# A minibinder on the sheet of Vps26

The starting design is a 65-residue minibinder that pairs its second strand with a strand of the fungal retromer subunit Vps26 and lays its first helix across the adjoining sheet.

Target sequence: MSYLFKSPIDVDIYLANEDERPTVDFELGNGRKEKAPIYNNDETVKGTVLIRLKDGRKVEHNGIKIEFIGCIESSYDKSNAYEFTRSVQELAAPGEMKQAQMLDFEFRHVDKPYESYKGRNVRLRYFCRVTVSRKMSDVLREKDLWVYKYENPPETNTDIKMDVGIEDCLHIEFQYMKNKYHLKDVIIGKIYFMLVRIKIQRMEVNIIRRETIGTAPNQFSDSEIVTRYEIMDGNPNRGETIPLRIFLNGYPLTPTFRDVNKKLSVRYYLSLILVDEDQRRYFKQSEITFWRRHEPSPTATKAEEPEASPESEVTDER

Starting binder: MRLRIDDGQFILDADDDEFNDELFLDLLDFIFELAENGEFDPDGDVEFDDEILDEFERFRRRRRR

Modelled complex:
């Protein structure tokens, strides 16, 4: 039987205007879901801590503080989270609480150098933590937020060509117009079937996310297919050209993280995969970069219109 | 199973039904890590021998633990 009523107080953290902010929804494991309000990387984080006495009894404490923490947490080494940002504010000196407390806090323009990230093996998270220090045990409460880091369009962008095949039997060229895309962009490309002397059973274009913890030679990488786009059912003929348009909006993509404190990277690849009639498989990958574009002001956005109907939404063609 | 790399293209001759997404992704991670460690030139022409394929199988087993 565990201890009942170990804490004589309830602690809640309210971020200013959080009900008016857009949120990122995510699962905490075990099926529970949480919402985190979205902040820009330069924003002030402020709000109010509410402390309530459960039974109306006085509570003695050795101080109350709030912290703003940014950290990288790895599933491999959960006890060894890396804190890259930490700010502390004292909310109350040691004393006695006789009634409920409302304590304001403000982390003015607090440093948030990276966008938030939640992957299969690692999280980059930001949160506030209230600690009510007590003789027997501390009372802690955490409140997560989600940081977006907006970027300007890249100064350079290059087209990419990828050739796959085998001499005298198969030659296919995939071409797309740029290698850097914002998260709601469209990948526009073409597939040229220059030589097709063998039957192609399947062809796919996939977006692959490669999540890496650490750096060489001690890194651990875990790749996953974020989207799978099957190009055709049937055999293309020599000289055929198939246009390709991959609408990125709606896929669970993140910006590219090239190197976060030598602890984390998240990199993306566009992968062409072919299977021929002899079950020979051809793969070729090219790195692509994702970035978060500035959005129109949230207060200027009407609830219904910016969700432009996907006119290019694929109709059911059965 | 035979694997070779030709100008950044992977060509895999596999006996059919052992290929799946998990194998594909593990192979990519294996090759990327070798390249990052300086043990492999991804732009070269390479045919994988049995020793490298044994290393790949050990790589896969370590990741399941």
């Amino acid at each position: 039987m565990s201890y009942l009523f170990k804490s004589p107080i309830d602690v809640d953290i309210y971020l200013a205007n959080e009900d008016e902010r857009p949120t990122v929804d995510f699962e905490l494991g075990n099926g529970r879901k949480e919402k985190a309000p979205i902040y820009n990387n330069d924003e002030t984080v402020k709000g109010t801590v509410l402390i309530r006495l459960k039974d109306g009894r006085k509570v003695e404490h050795n101080g109350i503080k709030i912290e703003f923490i940014g950290c990288i947490e790895s599933s491999y080494d959960k006890s060894n989270a890396y804190e890259f940002t930490r700010s502390v504010q004292e909310l109350a000196a040691p004393g006695e609480m006789k009634q409920a407390q409302m304590l304001d806090f403000e982390f003015r323009h607090v440093d948030k150098p990276y966008e938030s990230y939640k992957g299969r093996n690692v999280r980059l998270r930001y949160f506030c933590r209230v600690t009510v220090s007590r003789k027997m045990s501390d009372v802690l409460r955490e409140k997560d937020l989600w940081v977006y880091k907006y970027e300007n369009p890249p100064e350079t962008n290059t087209d990419i060509k990828m050739d796959v095949g085998i001499e005298d039997c198969l030659h296919i060229e995939f071409q797309y117009m740029k290698n850097k895309y914002h998260l709601k962009d469209v990948i526009i490309g073409k597939i040229y079937f220059m030589l097709v002397r063998i039957k192609i059973q399947r062809m796919e274009v996939n977006i692959i996310r490669r999540e890496t913890i650490g750096t060489a030679p001690n890194q651990f990488s875990d790749s996953e297919i974020v989207t799978r786009y099957e190009i055709m059912d049937g055999n293309p003929n020599r000289g055929e050209t198939i246009p390709l348009r991959i609408f990125l909006n709606g896929y669970p993509l993140t910006p590219t993280f090239r190197d976060v404190n030598k602890k984390l990277s998240v990199r993306y690849y566009l992968s062409l995969i072919l299977v021929d009639e002899d079950q020979r498989r051809y793969f070729k990958q090219s790195e692509i970069t994702f970035w978060r574009r500035h959005e129109p002001s949230p207060t200027a956005t009407k609830a219904e219109e910016p969700e432009a109907s996907p006119e290019s939404e694929v109709t059911d063609e059965r | 199973m035979r694997l070779r790399i030709d100008d950044g293209q992977f060509i895999l001759d596999a006996d059919d039904d052992e290929f799946n997404d998990e194998l594909f992704l593990d192979l990519l991670d294996f090759i990327f890590e070798l390249a990052e460690n300086g043990e492999f030139d991804p732009d070269g022409d390479v045919e994988f021998d049995d020793e490298i394929l044994d290393e790949f199988e050990r790589f896969r087993r370590r990741r399941r633990r």

All structures and outcomes here come from computation, not measurement. Below, residues with three-digit numbers are the target's, and the rest are the binder's.

Phe10 and Leu12 make the strand pairing, through backbone hydrogen bonds to Phe283 and Arg281. On the helix, Phe24 and Leu25 cover Ile208, while Phe32 rests against Arg210 and Tyr269. Binder acids meet target arginines around this core: Asp13 pairs with Arg280, Asp21 with Arg228, and both Asp29 and Glu36 with Arg210. Each variant is built on, and compared with, the incumbent, the best design so far.

## The helix across the sheet

Changing Ile11 to Leu, Leu25 to Ile, Leu28 to Ala and Glu36 to Lys greatly reduces predicted affinity. The variant cannot be placed reliably, so only the old contacts offer clues. Lys36 would put a positive charge where glutamate pairs with Arg210, and Ala28 removes most of a side chain that touches Gln285. Either could hurt, as could reshaping the residues against Tyr282 and Ile225.

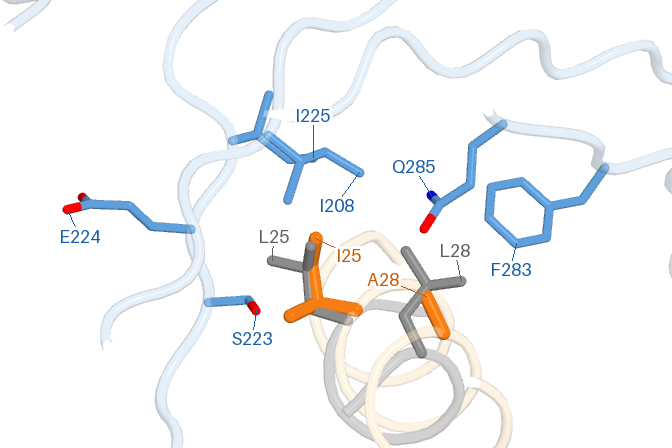
Leu25 to Ile and Leu28 to Ala near Ile208, Ile225 and Gln285, with old side chains gray, new ones orange and target residues blue. Dashes in these pictures mark polar contacts in a single prediction; some don't hold up in repeat predictions, and the text doesn't count them.

Were the binder to take on Asp16 to Trp, Glu33 to Asp and Asn37 to Ile, the expected result would be weaker binding. Trp16 finds no lasting partner. Asp33 gains a salt bridge to Arg210 but gives up the hydrogen bond to the Ser221 backbone. Ile37 still touches Pro217 yet cannot hydrogen-bond to Gln219 as asparagine does, which may be part of the cost.

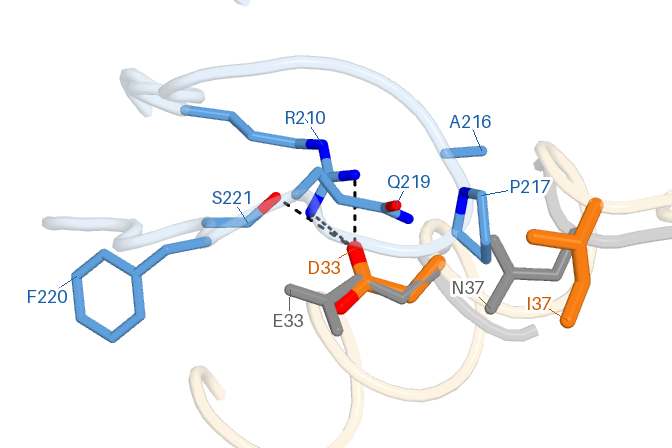
Glu33 to Asp and Asn37 to Ile, with target Arg210, Pro217, Gln219 and Ser221.

Per the model, changing Asp21 to Ser, Asp29 to Gly and Phe32 to Glu probably impairs recognition severely. Gly29 loses both the Arg210 salt bridge and the hydrogen bonds to Ser223. Glu32 pairs with Arg210 but leaves Tyr269, and Ser21 holds Arg228 by only a hydrogen bond. A new charge pair apparently cannot replace all this, and the starting design remains the incumbent.

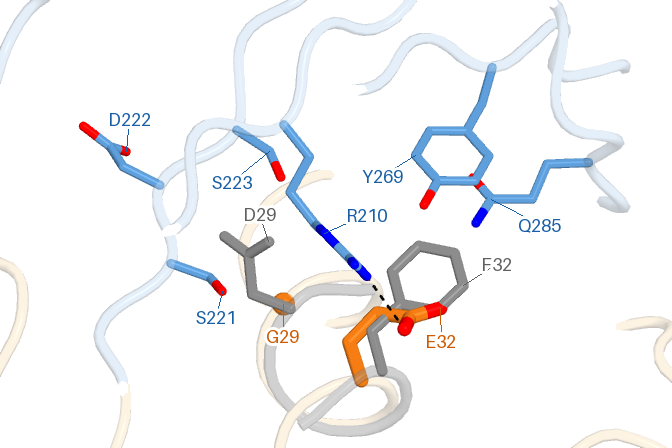
Asp29 to Gly and Phe32 to Glu, with target Arg210, Ser223 and Tyr269.

## The paired strand and the loop after it

Changing Gln9 to Leu, Phe10 to Trp and Phe19 to Tyr enhances predicted affinity. Leu9 gives up a hydrogen bond to the Gly165 backbone but stays against Tyr282. Trp10 preserves the strand pairing, and its larger ring reaches Gln285 as well as Phe283, while Tyr19 keeps the old contacts with Arg281 and Phe283. Better nonpolar coverage of the target strand is a plausible reason, though no one change can be credited. All three are carried forward.

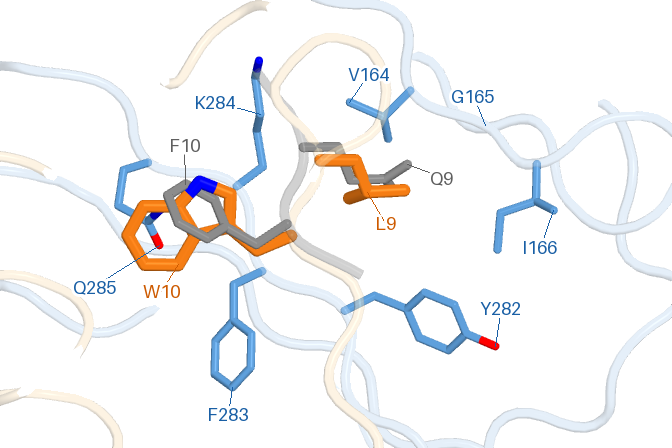
Gln9 to Leu and Phe10 to Trp, with target Tyr282, Phe283 and Gln285.

Adding Leu3 to Phe, Ala14 to Val, Asp16 to Pro and Glu33 to Gln would, by prediction, improve binding. Pro16 settles against Gln279, which the aspartate only grazes, and proline may also stiffen the loop. Phe3 and Val14 make no steady target contact, and Gln33 loses the hydrogen bonds to Gln219 and Ser221, so the contacts explain little of the gain. This variant becomes the incumbent.

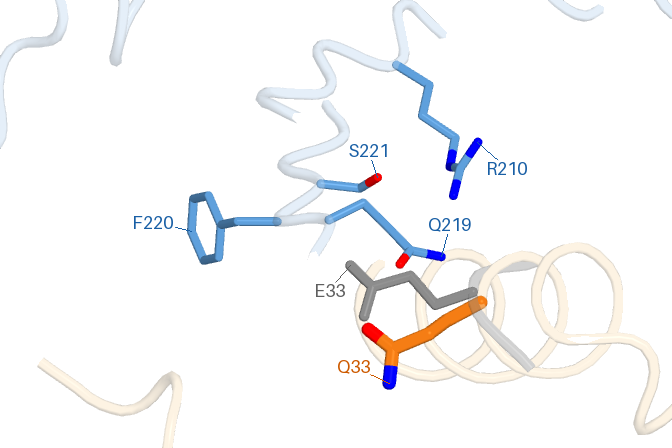
Glu33 to Gln, with target Arg210, Gln219 and Ser221.

## The nonpolar faces of strand and helix

In the model, changing Leu12 to Ile, Asp13 to Tyr, Leu25 to Phe and Glu36 to Gln probably weakens recognition a great deal. The salt bridges from position 13 to Arg280 and from 36 to Arg210 disappear. Ile12 keeps its backbone pairing but no longer touches Phe283, and Phe25 reaches only the residues that leucine already covers. Lost charge pairing and poorer packing may both contribute.

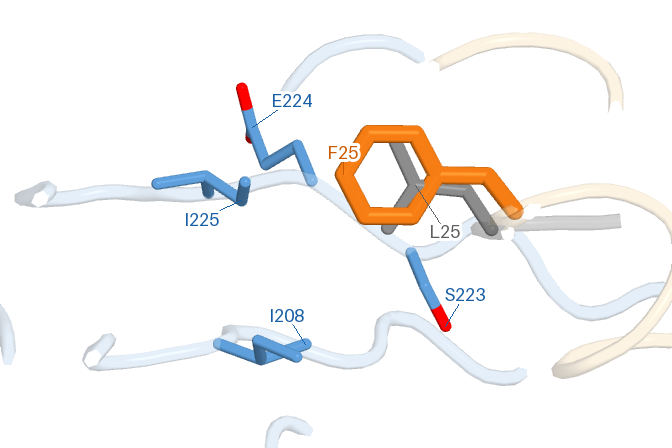
Leu25 to Phe, with target Ser223, Glu224 and Ile225.

The set Leu9 to Phe, Tyr19 to Leu, Leu28 to Trp and Phe32 to Leu reduces computed affinity. Phe9 spreads over more surface, including Ile166 and Leu170, and Trp28 reaches Tyr269. Meanwhile Leu19 loses Phe283 and Leu32 loses Tyr269. The rings at 19 and 32 may suit those aromatic partners in a way that added bulk elsewhere does not make up for.

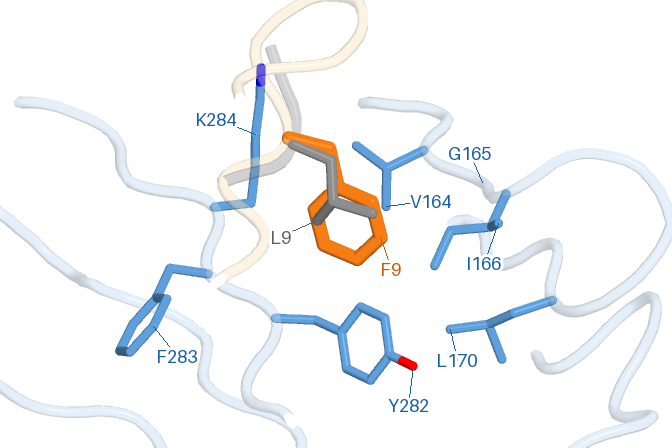
Leu9 to Phe, with target Val164, Ile166, Leu170 and Tyr282.

With Leu9 to Tyr, Leu28 to Ile and Asn37 to Pro, the expected result would be a large loss of binding. Tyr9 trades Gly165 for Ile166 and Lys284, and Ile28 withdraws from Ile208. Pro37 loses both Pro217 and Gln219. Lacking a backbone amide hydrogen, proline could also distort the helix, although this variant does not isolate that effect.

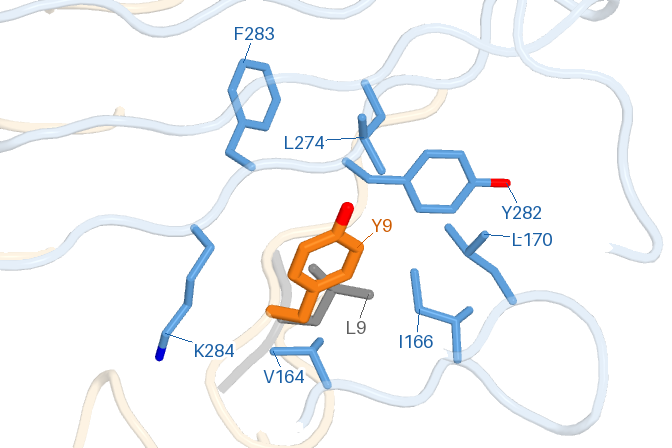
Leu9 to Tyr, with target Val164, Ile166, Tyr282 and Lys284.

Per the model, Ile11 to Asp, Leu12 to Trp and Glu36 to Thr together probably impair recognition badly. Asp11 gains a salt bridge to Arg280, but puts a charge beside Ile166 and Tyr282. Trp12 keeps leucine's contacts while Tyr19 comes off Phe283, perhaps through crowding. Thr36 cannot pair with Arg210, and its neighbor Asn37 lets go of Pro217 and Gln219.

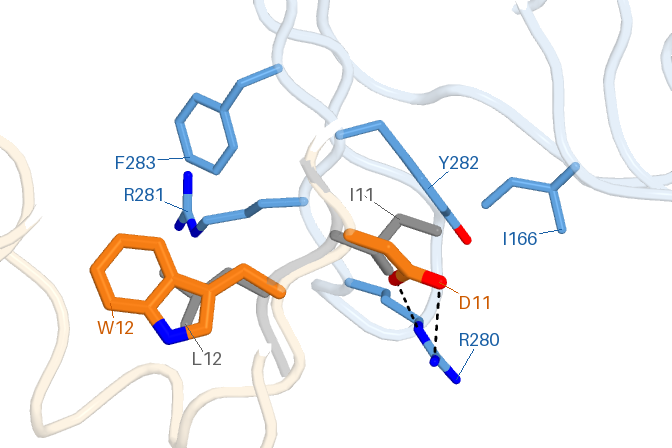
Ile11 to Asp and Leu12 to Trp, with target Ile166, Arg280, Tyr282 and Phe283.

Changing Trp10 to Tyr, Asp13 to Glu, Tyr19 to Phe and Phe24 to Tyr lowers predicted affinity. Tyr10 retains tryptophan's partners, and Tyr24 adds contacts with Ile225 and Ile273 and a hydrogen bond to Ser271. However, Glu13 touches Arg280 without forming the salt bridge, and Phe19 loses Phe283. The length of the acid at 13 may matter as well as its charge.

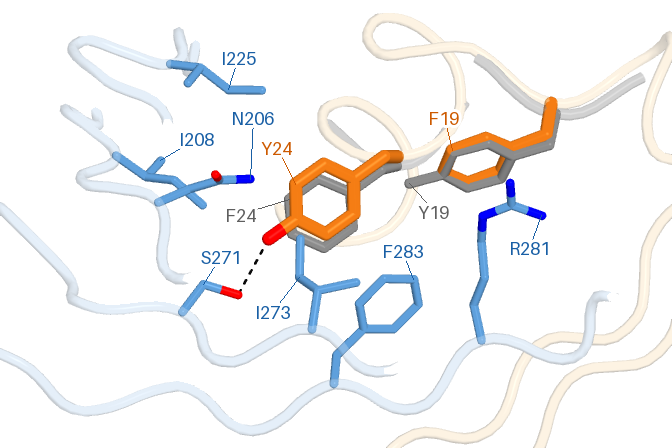
Phe24 to Tyr and Tyr19 to Phe, with target Ile208, Ser271, Arg281 and Phe283.

## The second helix, the connecting loop and position 28

Were the binder to take on Pro42 to Leu, Ile52 to Ala and Glu57 to Arg, predicted binding would be about the same. None of these positions steadily touches the target before or after, which probably explains the tolerance. Elsewhere, Arg63 gains a salt bridge to Asp222 as Asp43 loses one to Lys284. The incumbent stays.

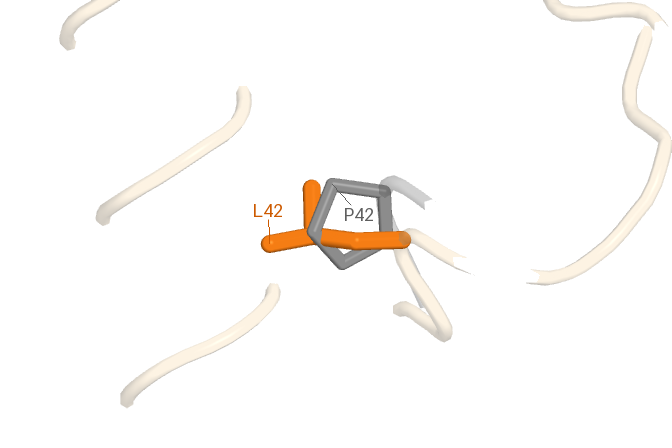
Pro42 to Leu, with no target residue close enough to draw.

As modelled, changing Leu28 to Ile, Pro42 to Leu and Leu53 to Ile probably leaves recognition intact. Only position 28 contacts the target, where isoleucine keeps Gln285 and loses Ile208, which Leu25 picks up. This suggests that the earlier large loss involving Ile28 owes more to Tyr9, Pro37 or the combination. These changes are not carried forward.

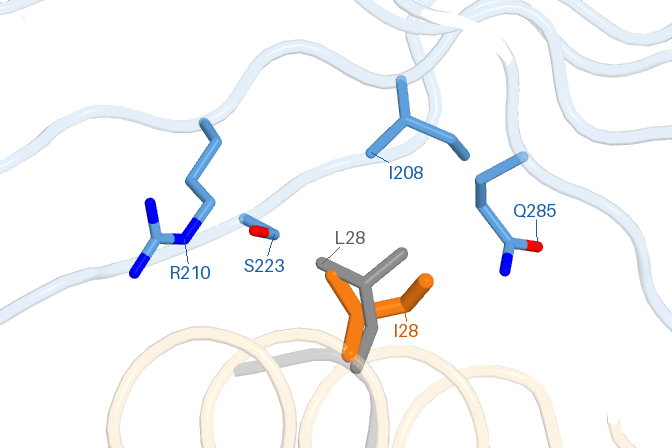
Leu28 to Ile, with target Ile208 and Gln285.

## The strand entrance and the acids at Arg210

Changing Gly8 to Asp, Trp10 to Asp and Glu36 to Met sharply reduces computed affinity. The backbone hydrogen bonds to Lys284 and Phe283 survive, but Asp10 does not reach Gln285, and both Leu12 and Tyr19 come away from Phe283. Met36 touches Gln219 without glutamate's hydrogen bond or its bridge to Arg210. Strand pairing seems insufficient without the side-chain contacts that support it.

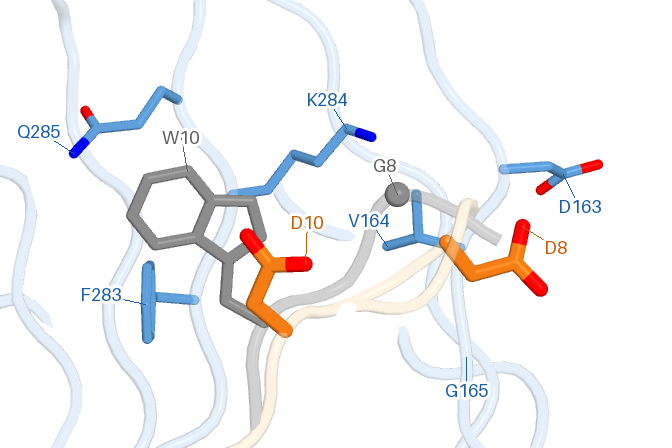
Trp10 to Asp and Gly8 to Asp, with target Val164, Phe283, Lys284 and Gln285.

With Gly8 to Ala, Leu12 to Asn, Asp29 to Phe and Arg65 to Lys, the predicted result would be far weaker binding. No dependable bound arrangement emerges, so the new contacts are unknown. Phe29 could not reproduce aspartate's polar bonds to Arg210 and Ser223, and Asn12 would bring a polar amide to Phe283. Both are plausible liabilities.

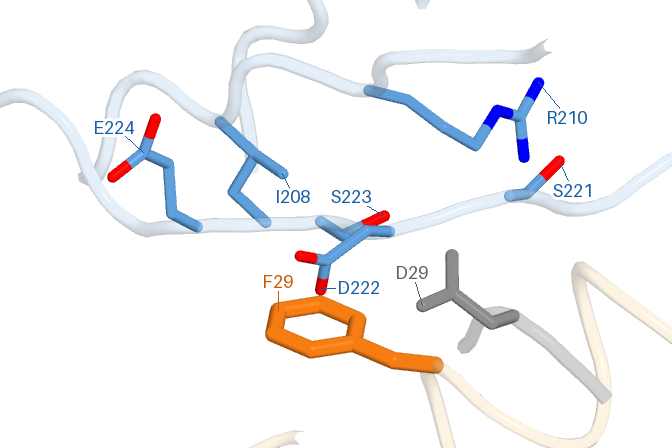
Asp29 to Phe, with target Arg210, Ser221, Asp222 and Ser223.

## The whole interface

The best design overall carries Gln9 to Leu, Phe10 to Trp and Phe19 to Tyr, together with Leu3 to Phe, Ala14 to Val, Asp16 to Pro and Glu33 to Gln. It is predicted to bind better than the start, and its interface is modelled with confidence.

Final binder: MRFRIDDGLWILDVDPDEYNDELFLDLLDFIFQLAENGEFDPDGDVEFDDEILDEFERFRRRRRR

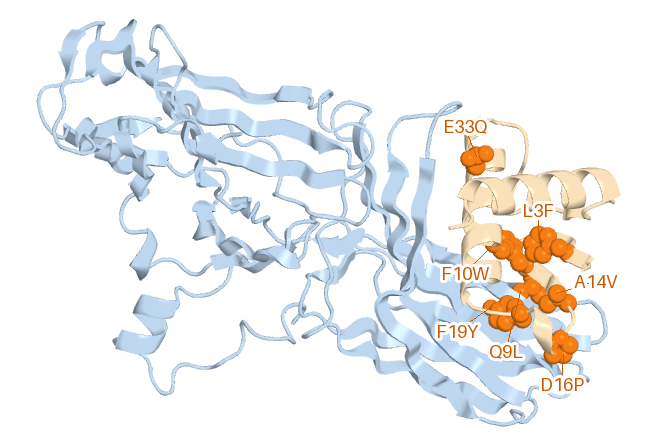
The final complex, with the target pale blue, the binder pale orange and side chains that differ from the start as orange spheres.

Because every variant combines changes, preferences at single positions are inferences. The predictions favor a strand paired with Arg281 and Phe283 and carrying nonpolar side chains: Leu9 and Ile11 toward Tyr282, and Trp10 and Leu12 toward Phe283. They also favor aromatic rings at 19 and 24 around Phe283 and at 32 against Tyr269, with leucine at 25 and leucine or isoleucine at 28.

Around that core, they favor acids facing the target's arginines, above all Asp29 and Glu36 at Arg210, since every variant that replaces either fares far worse. Asp13 at Arg280, Asn37 at Gln219 and, on thinner evidence, Asp21 at Arg228 also look worth keeping. Positions 42, 52, 53 and 57 tolerate the changes tried. The predictions argue against acids at 10 or 11, replacing Leu12, proline at 37, and giving up an established salt bridge or aromatic contact for extra bulk elsewhere.